# Antibody Fv mutations against a BON domain-containing protein

The target was a BON domain-containing protein from a Planctomycetales bacterium.

Target sequence: MSRMPAVTARPNVDRPHAPYHDSPTTNGTVERIAEQAEKNLRDSPYLVLRNVLCDFDGHVLTLRGRLPSFHMKQVAQTIVGNLEAVQRVDNRIEVHSCH

Starting Fv, numbered sequentially along each chain: VH: EVQLVESGGGLVQPGGSLRLSCAASGFTISNDDMHWVRQAPGKGLEWVAAIATRSGATYYADSVKGRFTISADTSKNTAYLQMNSLRAEDTAVYYCSRNSGYGDDDVWGQGTLVTVSS VL: DIQMTQSPSSLSASVGDRVTITCRASQDIYDMLAWYQQKPGKAPKLLIYSADTLQSGVPSRFSGSRSGTDFTLTISSLQPEDFATYYCQQFLMNPSTFGQGTKVEIK

All structures and changes in binding described here came from computation, and none was measured.

## Design 1: light-chain 92

Light-chain Leu92→Ile ranked worse than the starting Fv, which remained the running best. Leu92 had rested against target Tyr46 and Met72 while its backbone hydrogen-bonded to that of target Leu47. The mutant could not be placed reliably, so its contacts were unknown. Isoleucine branches closer to the backbone and may have fitted this spot poorly.

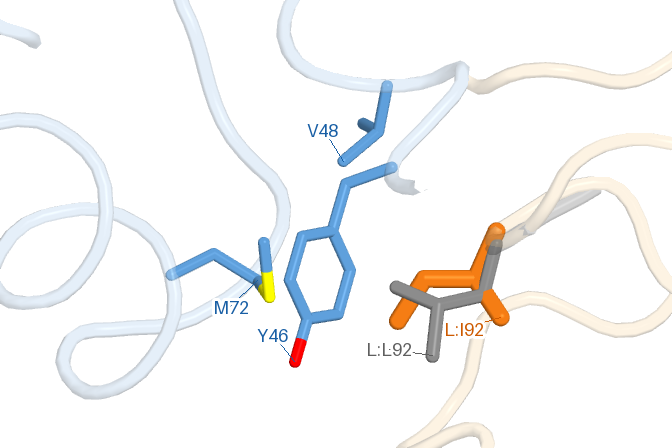
Light-chain Leu92→Ile is overlaid on the earlier pose, with the old side chain gray, the new one orange, and target Tyr46, Val48 and Met72 blue. Each close-up shows one of several predicted models, with close polar atoms joined by dashes; the text counts only contacts that most of the models share.

## Design 2: light-chain 30, 31 and 96

With light-chain Tyr30→Gln, Asp31→Glu and Ser96→Thr, predicted affinity was higher, and this design became the running best. Gln30 kept the hydrogen bond to target His71 but gave up the tyrosine's packing against target His71 and Met72. Glu31 only grazed target Ser69, while Thr96 settled against target Leu47, perhaps through its added methyl group. The pose also shifted, and no one mutation could be credited.

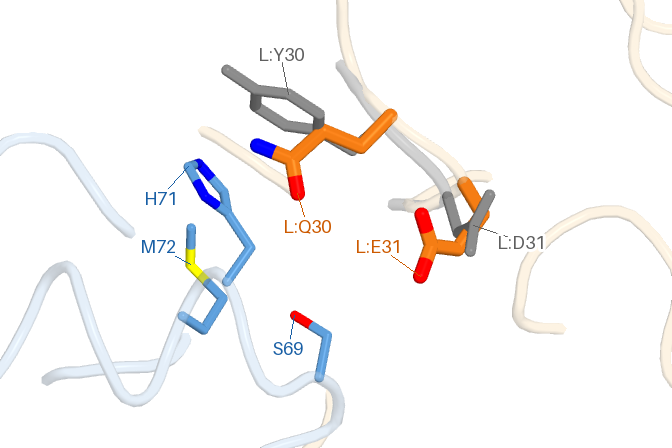
Light-chain Tyr30→Gln and Asp31→Glu appear in the new pose near target Ser69, His71 and Met72.

## Design 3: heavy-chain 101 and 102

Heavy-chain Gly101→Val and Tyr102→Glu together ranked far worse than the running best and were dropped. Tyr102 had lain against target Leu67, Pro68 and His96, whereas Gly101 had made only glancing contact. No dependable model of the new complex emerged. Valine may have restricted the loop, or glutamate may have been ill suited to a largely nonpolar patch.

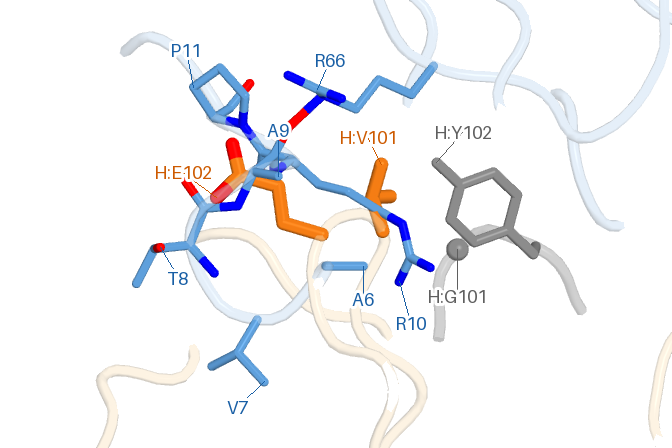
Heavy-chain Gly101→Val and Tyr102→Glu are overlaid on the earlier pose, with target Ala6 through Pro11 and Arg66.

## Design 4: heavy-chain 102, light-chain 94

Heavy-chain Tyr102→Ser and light-chain Asn94→Ile made predicted binding far stronger, and both were carried forward. Ser102 gave up the tyrosine's packing. Ile94, like the asparagine, bonded backbone to backbone with target Pro45 and leaned on target Leu47, a natural partner for a nonpolar side chain.

In the shifted pose, the heavy chain engaged the target's N-terminal segment. Heavy-chain Asn31 formed a backbone hydrogen bond with target Val7, and heavy-chain Asp32 gained a salt bridge to target Arg3 and packing against target Pro5. The smaller serine may have made room for this segment, although neither mutation was tested alone.

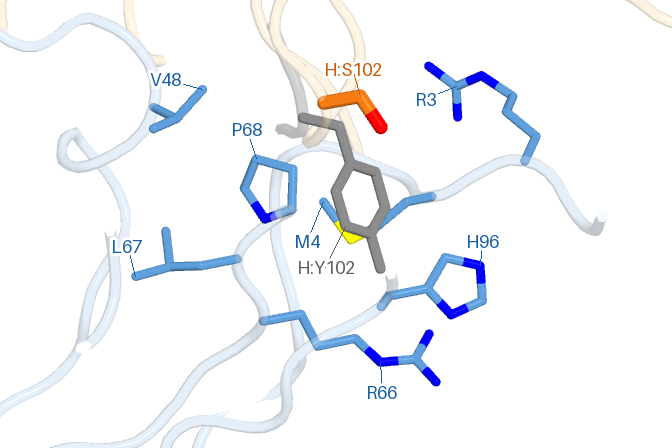
Heavy-chain Tyr102→Ser is shown among target Arg3, Met4, Leu67, Pro68 and His96.

## Design 5: heavy-chain 106, light-chain 30 and 94

The combination of heavy-chain Asp106→Ile with light-chain Gln30→Tyr and Ile94→Asn greatly underperformed the running best in silico. Ile106 could not replace the aspartate's salt bridge to target Arg3, and the N-terminal contacts gained in design 4 disappeared as the pose moved. Tyr30 met target Pro68, Ser69 and Met72, while Asn94 lacked the packing against target Leu47. The lost charge was a plausible cause, but the two reversions may have contributed.

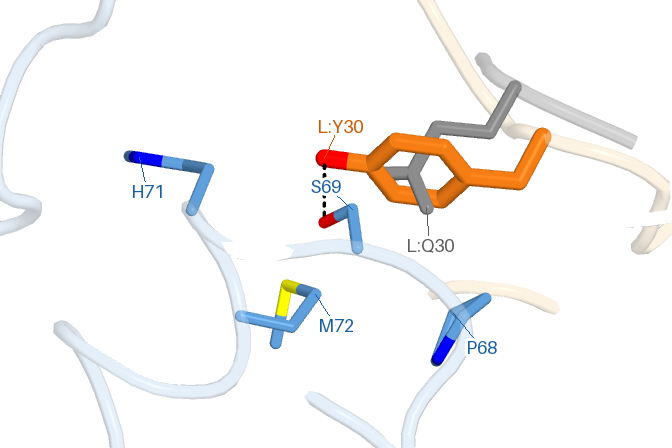
Light-chain Gln30→Tyr appears in the new pose with target Pro68, Ser69, His71 and Met72.

## Design 6: light-chain 49

Light-chain Tyr49→Trp left predicted affinity essentially unchanged and was not kept. The larger ring at this framework position still touched target Cys98 and also reached target Met1, while heavy-chain Asp32 lost its packing against target Pro5. The gain and loss may have offset each other.

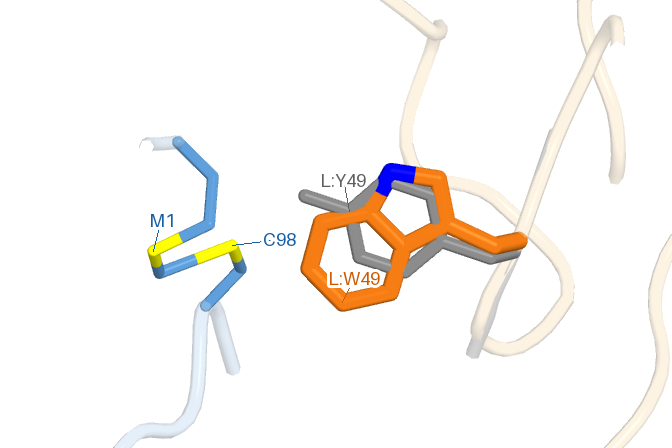
Light-chain Tyr49→Trp is shown beside target Met1 and Cys98.

## Design 7: heavy-chain 100, light-chain 53 and 92

Heavy-chain Ser100→Glu with light-chain Thr53→Phe and Leu92→Pro gave far lower predicted affinity than the running best. Glu100 lacked the serine's backbone hydrogen bond to target Arg50, and Phe53 let go of target Met1 and Cys98. Pro92 preserved the backbone bond to target Leu47 but no longer covered target Tyr46 and Met72, probably because its ring was too short. The pose shifted too, leaving several possible causes.

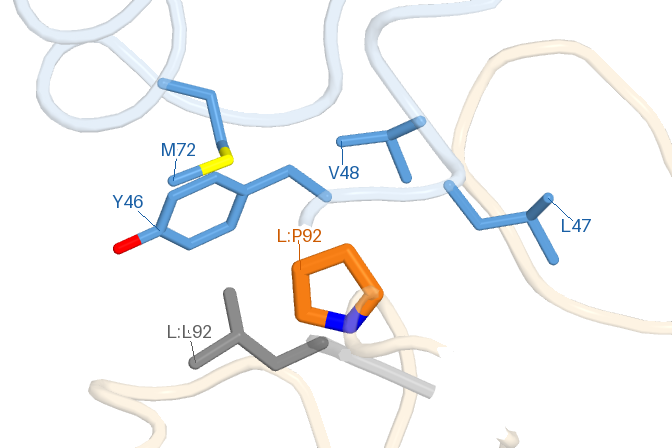
Light-chain Leu92→Pro is shown with target Tyr46, Leu47, Val48 and Met72.

## Design 8: heavy-chain 53, 98 and 102

A design carrying heavy-chain Thr53→Tyr, Arg98→Asp and Ser102→Met ranked far worse and was set aside. Tyr53 found no stable partner. Arg98 had packed against target Arg3 despite their like charges, and the oppositely charged Asp98 hardly reached it. Met102 lay against target Pro68 in a shifted pose that lost contacts with target Pro5, Ala6 and Val7. Renewed bulk at position 102 may have crowded out that segment.

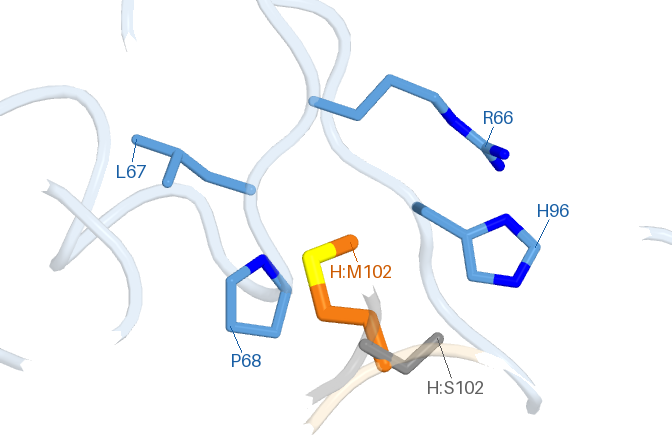
Heavy-chain Ser102→Met appears in the new pose near target Arg66, Leu67, Pro68 and His96.

## Design 9: heavy-chain 101, light-chain 32 and 91

After heavy-chain Gly101→Ile and light-chain Met32→Leu and Phe91→Ile, predicted binding was far weaker than for the running best. The backbone hydrogen bond between Gly101 and target Met4 vanished, along with other N-terminal contacts. Leu32 held target Pro68 but lost Met72, and Ile91 only brushed target Leu47 and Val48. Close approach to the target's Met4 may have required glycine's lack of a side chain.

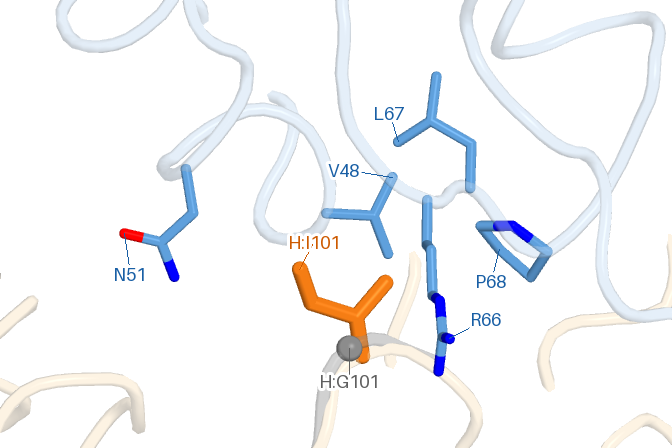
Heavy-chain Gly101→Ile appears in the new pose with target Val48, Asn51, Arg66, Leu67 and Pro68.

## Design 10: heavy-chain 59

Heavy-chain Tyr59→Phe was expected to hurt binding greatly, so tyrosine stayed. Removing the hydroxyl eliminated a hydrogen bond to the backbone of target Arg42, and the ring instead lay against target Arg50. The heavy chain gained contacts with target His99 but lost those made in design 4 with target Arg3, Pro5 and Val7. The hydroxyl appeared to be an anchor, though the local contacts did not explain these other changes.

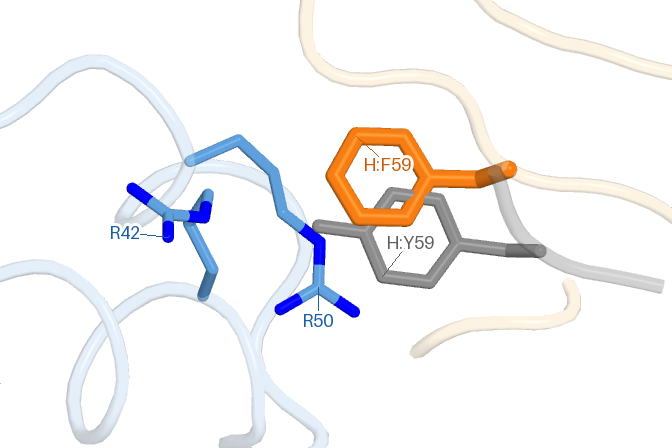
Heavy-chain Tyr59→Phe is shown with target Arg42 and Arg50.

## Design 11: heavy-chain 54 and 101, light-chain 94

Heavy-chain Arg54→Lys and Gly101→Ser, combined with light-chain Ile94→Thr, underperformed the running best in silico. Arg54 had packed against target Val7 and Leu53 and hydrogen-bonded to the backbone of target Thr8. Lysine kept the charge but none of these contacts, suggesting that arginine's reach and guanidinium group mattered. In the shifted pose, Ser101 also lacked the backbone bond to target Met4, whereas Thr94 retained the isoleucine's contacts.

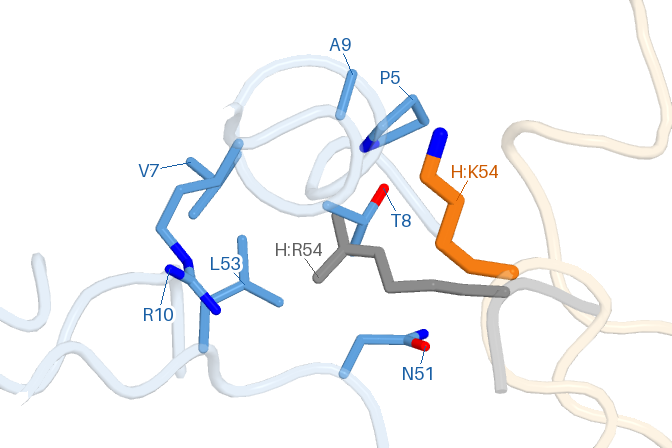
Heavy-chain Arg54→Lys is shown near target Val7, Thr8, Asn51 and Leu53.

## Design 12: heavy-chain 54, light-chain 49

Pairing heavy-chain Arg54→Lys with light-chain Tyr49→Leu sharply lowered predicted affinity, and the running best stood. The original residues had contacted both ends of the target, with Arg54 at target Val7 and Thr8 and Tyr49 at target Cys98. The new complex was too uncertain to show which replacement mattered more.

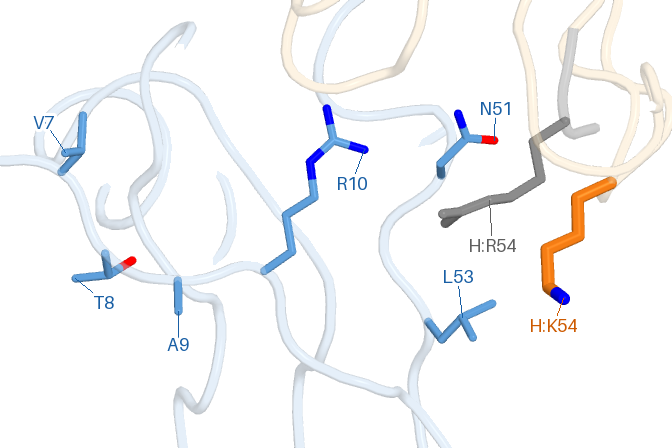
Heavy-chain Arg54→Lys is drawn with target Val7 through Arg10, Asn51 and Leu53.

## Design 13: heavy-chain 100

Heavy-chain Ser100→Thr ranked about level with the running best and was not adopted. The hydrogen bond to target Arg50 survived, presumably because it came from the binder's backbone and threonine was small enough to fit. Some packing against target Arg3, Pro5 and Cys98 was lost elsewhere without evident cost.

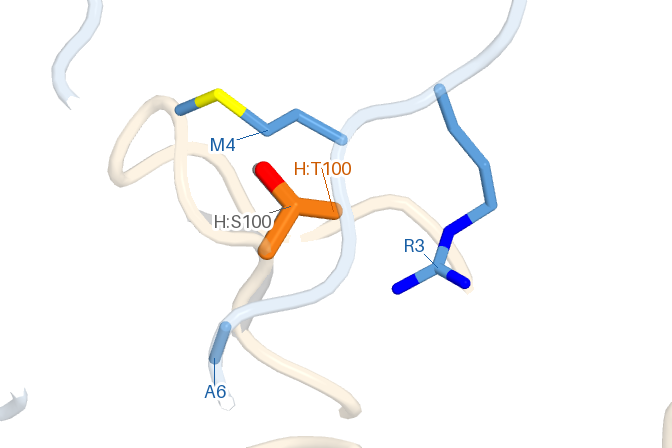
Heavy-chain Ser100→Thr is shown beside target Arg3, Met4 and Ala6.

## Design 14: light-chain 91

Light-chain Phe91→Val outperformed the running best in silico and took its place. Both side chains only skimmed target Leu47, with valine also near target Val48. Light-chain Met32 traded packing against target Met72 for Val48, and light-chain Gln30 lost its hydrogen bond to target His71. Removing the ring may have let its neighbors settle, but the contacts did not clearly account for the gain.

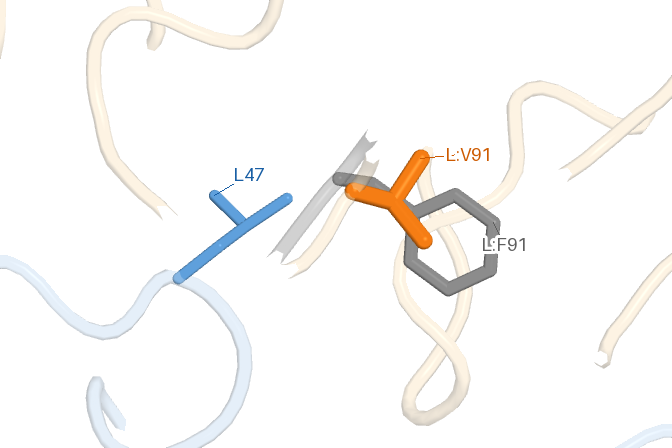
Light-chain Phe91→Val is shown next to target Leu47.

## Design 15: heavy-chain 55 and 100

With heavy-chain Ser55→Gln and Ser100→Gln, predicted binding was much weaker, and neither mutation was kept. Both glutamines added contacts where the serines had made little: Gln55 hydrogen-bonded to target Arg42, and Gln100 pressed against target Arg3. However, heavy-chain Asp32 lost its hold on target Arg3, Pro5 and Ala6. The longer side chain at position 100 may have displaced that segment.

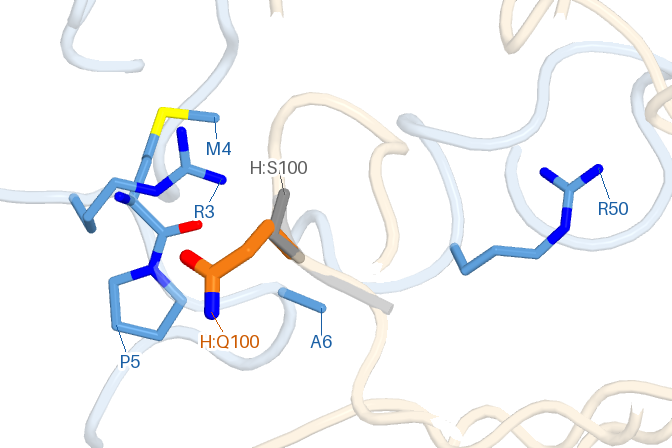
Heavy-chain Ser100→Gln is shown with target Arg3 through Ala6 and Arg50.

## Design 16: heavy-chain 98, light-chain 49

Heavy-chain Arg98→Ser plus light-chain Tyr49→Asp ranked far worse than the running best. Arg98 had lain against target Arg3, while Tyr49 had by then only fringed target Met1, Ser2 and Cys98. The mutant gave no trustworthy pose to explain the result. Either original residue may have supported the antibody's own loops.

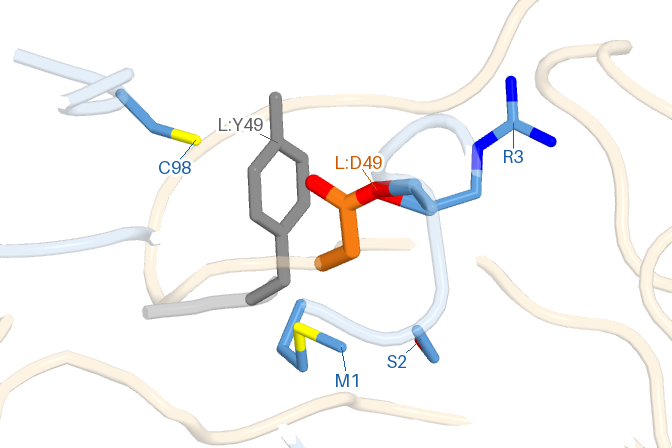
Light-chain Tyr49→Asp is shown near target Met1, Ser2, Arg3 and Cys98.

## The final design and what the predictions favored

Design 14 was the overall best and ranked far better than the start, with a confidently predicted interface. It carried heavy-chain Tyr102→Ser and light-chain Tyr30→Gln, Asp31→Glu, Phe91→Val, Asn94→Ile and Ser96→Thr.

Final Fv: VH: EVQLVESGGGLVQPGGSLRLSCAASGFTISNDDMHWVRQAPGKGLEWVAAIATRSGATYYADSVKGRFTISADTSKNTAYLQMNSLRAEDTAVYYCSRNSGSGDDDVWGQGTLVTVSS VL: DIQMTQSPSSLSASVGDRVTITCRASQDIQEMLAWYQQKPGKAPKLLIYSADTLQSGVPSRFSGSRSGTDFTLTISSLQPEDFATYYCQQVLMIPTTFGQGTKVEIK

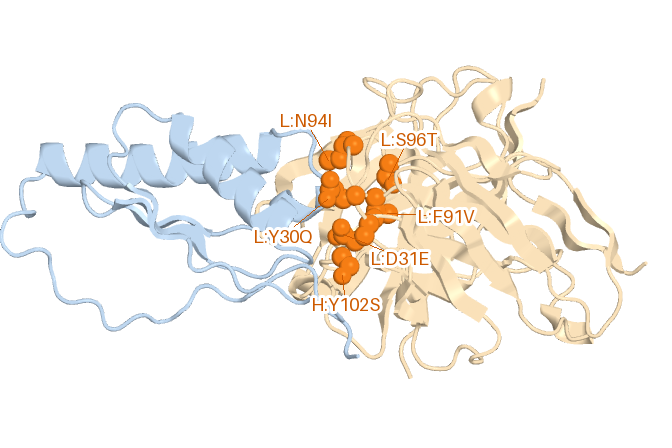
The final complex shows the target in pale blue, the binder in pale orange and the mutated side chains as orange spheres.

In the heavy chain, the predictions favored acidic side chains facing target arginines: Asp32 and Asp106 at target Arg3, and Asp33 at target Arg50. They also favored hydrogen bonds to the target's backbone from heavy-chain Asn31, Arg54, Tyr59 and Gly101. Small residues at heavy-chain 100 to 102 appeared to leave room for the target's N-terminal segment.

In the light chain, they favored nonpolar Leu92, Met93 and Ile94 over target Pro45, Tyr46, Leu47 and Met72. Light-chain Met32 covered target Val48 and Pro68, and valine was preferred to phenylalanine at light-chain 91.

The clearest things to avoid, each tested alone, were removing the heavy-chain Tyr59 hydroxyl and placing isoleucine at light-chain 92. Combined mutations also argued, less directly, against long side chains at heavy-chain 100 or 102, replacement of heavy-chain Arg54, Arg98, Gly101 or Asp106, and loss of the aromatic ring at light-chain 49.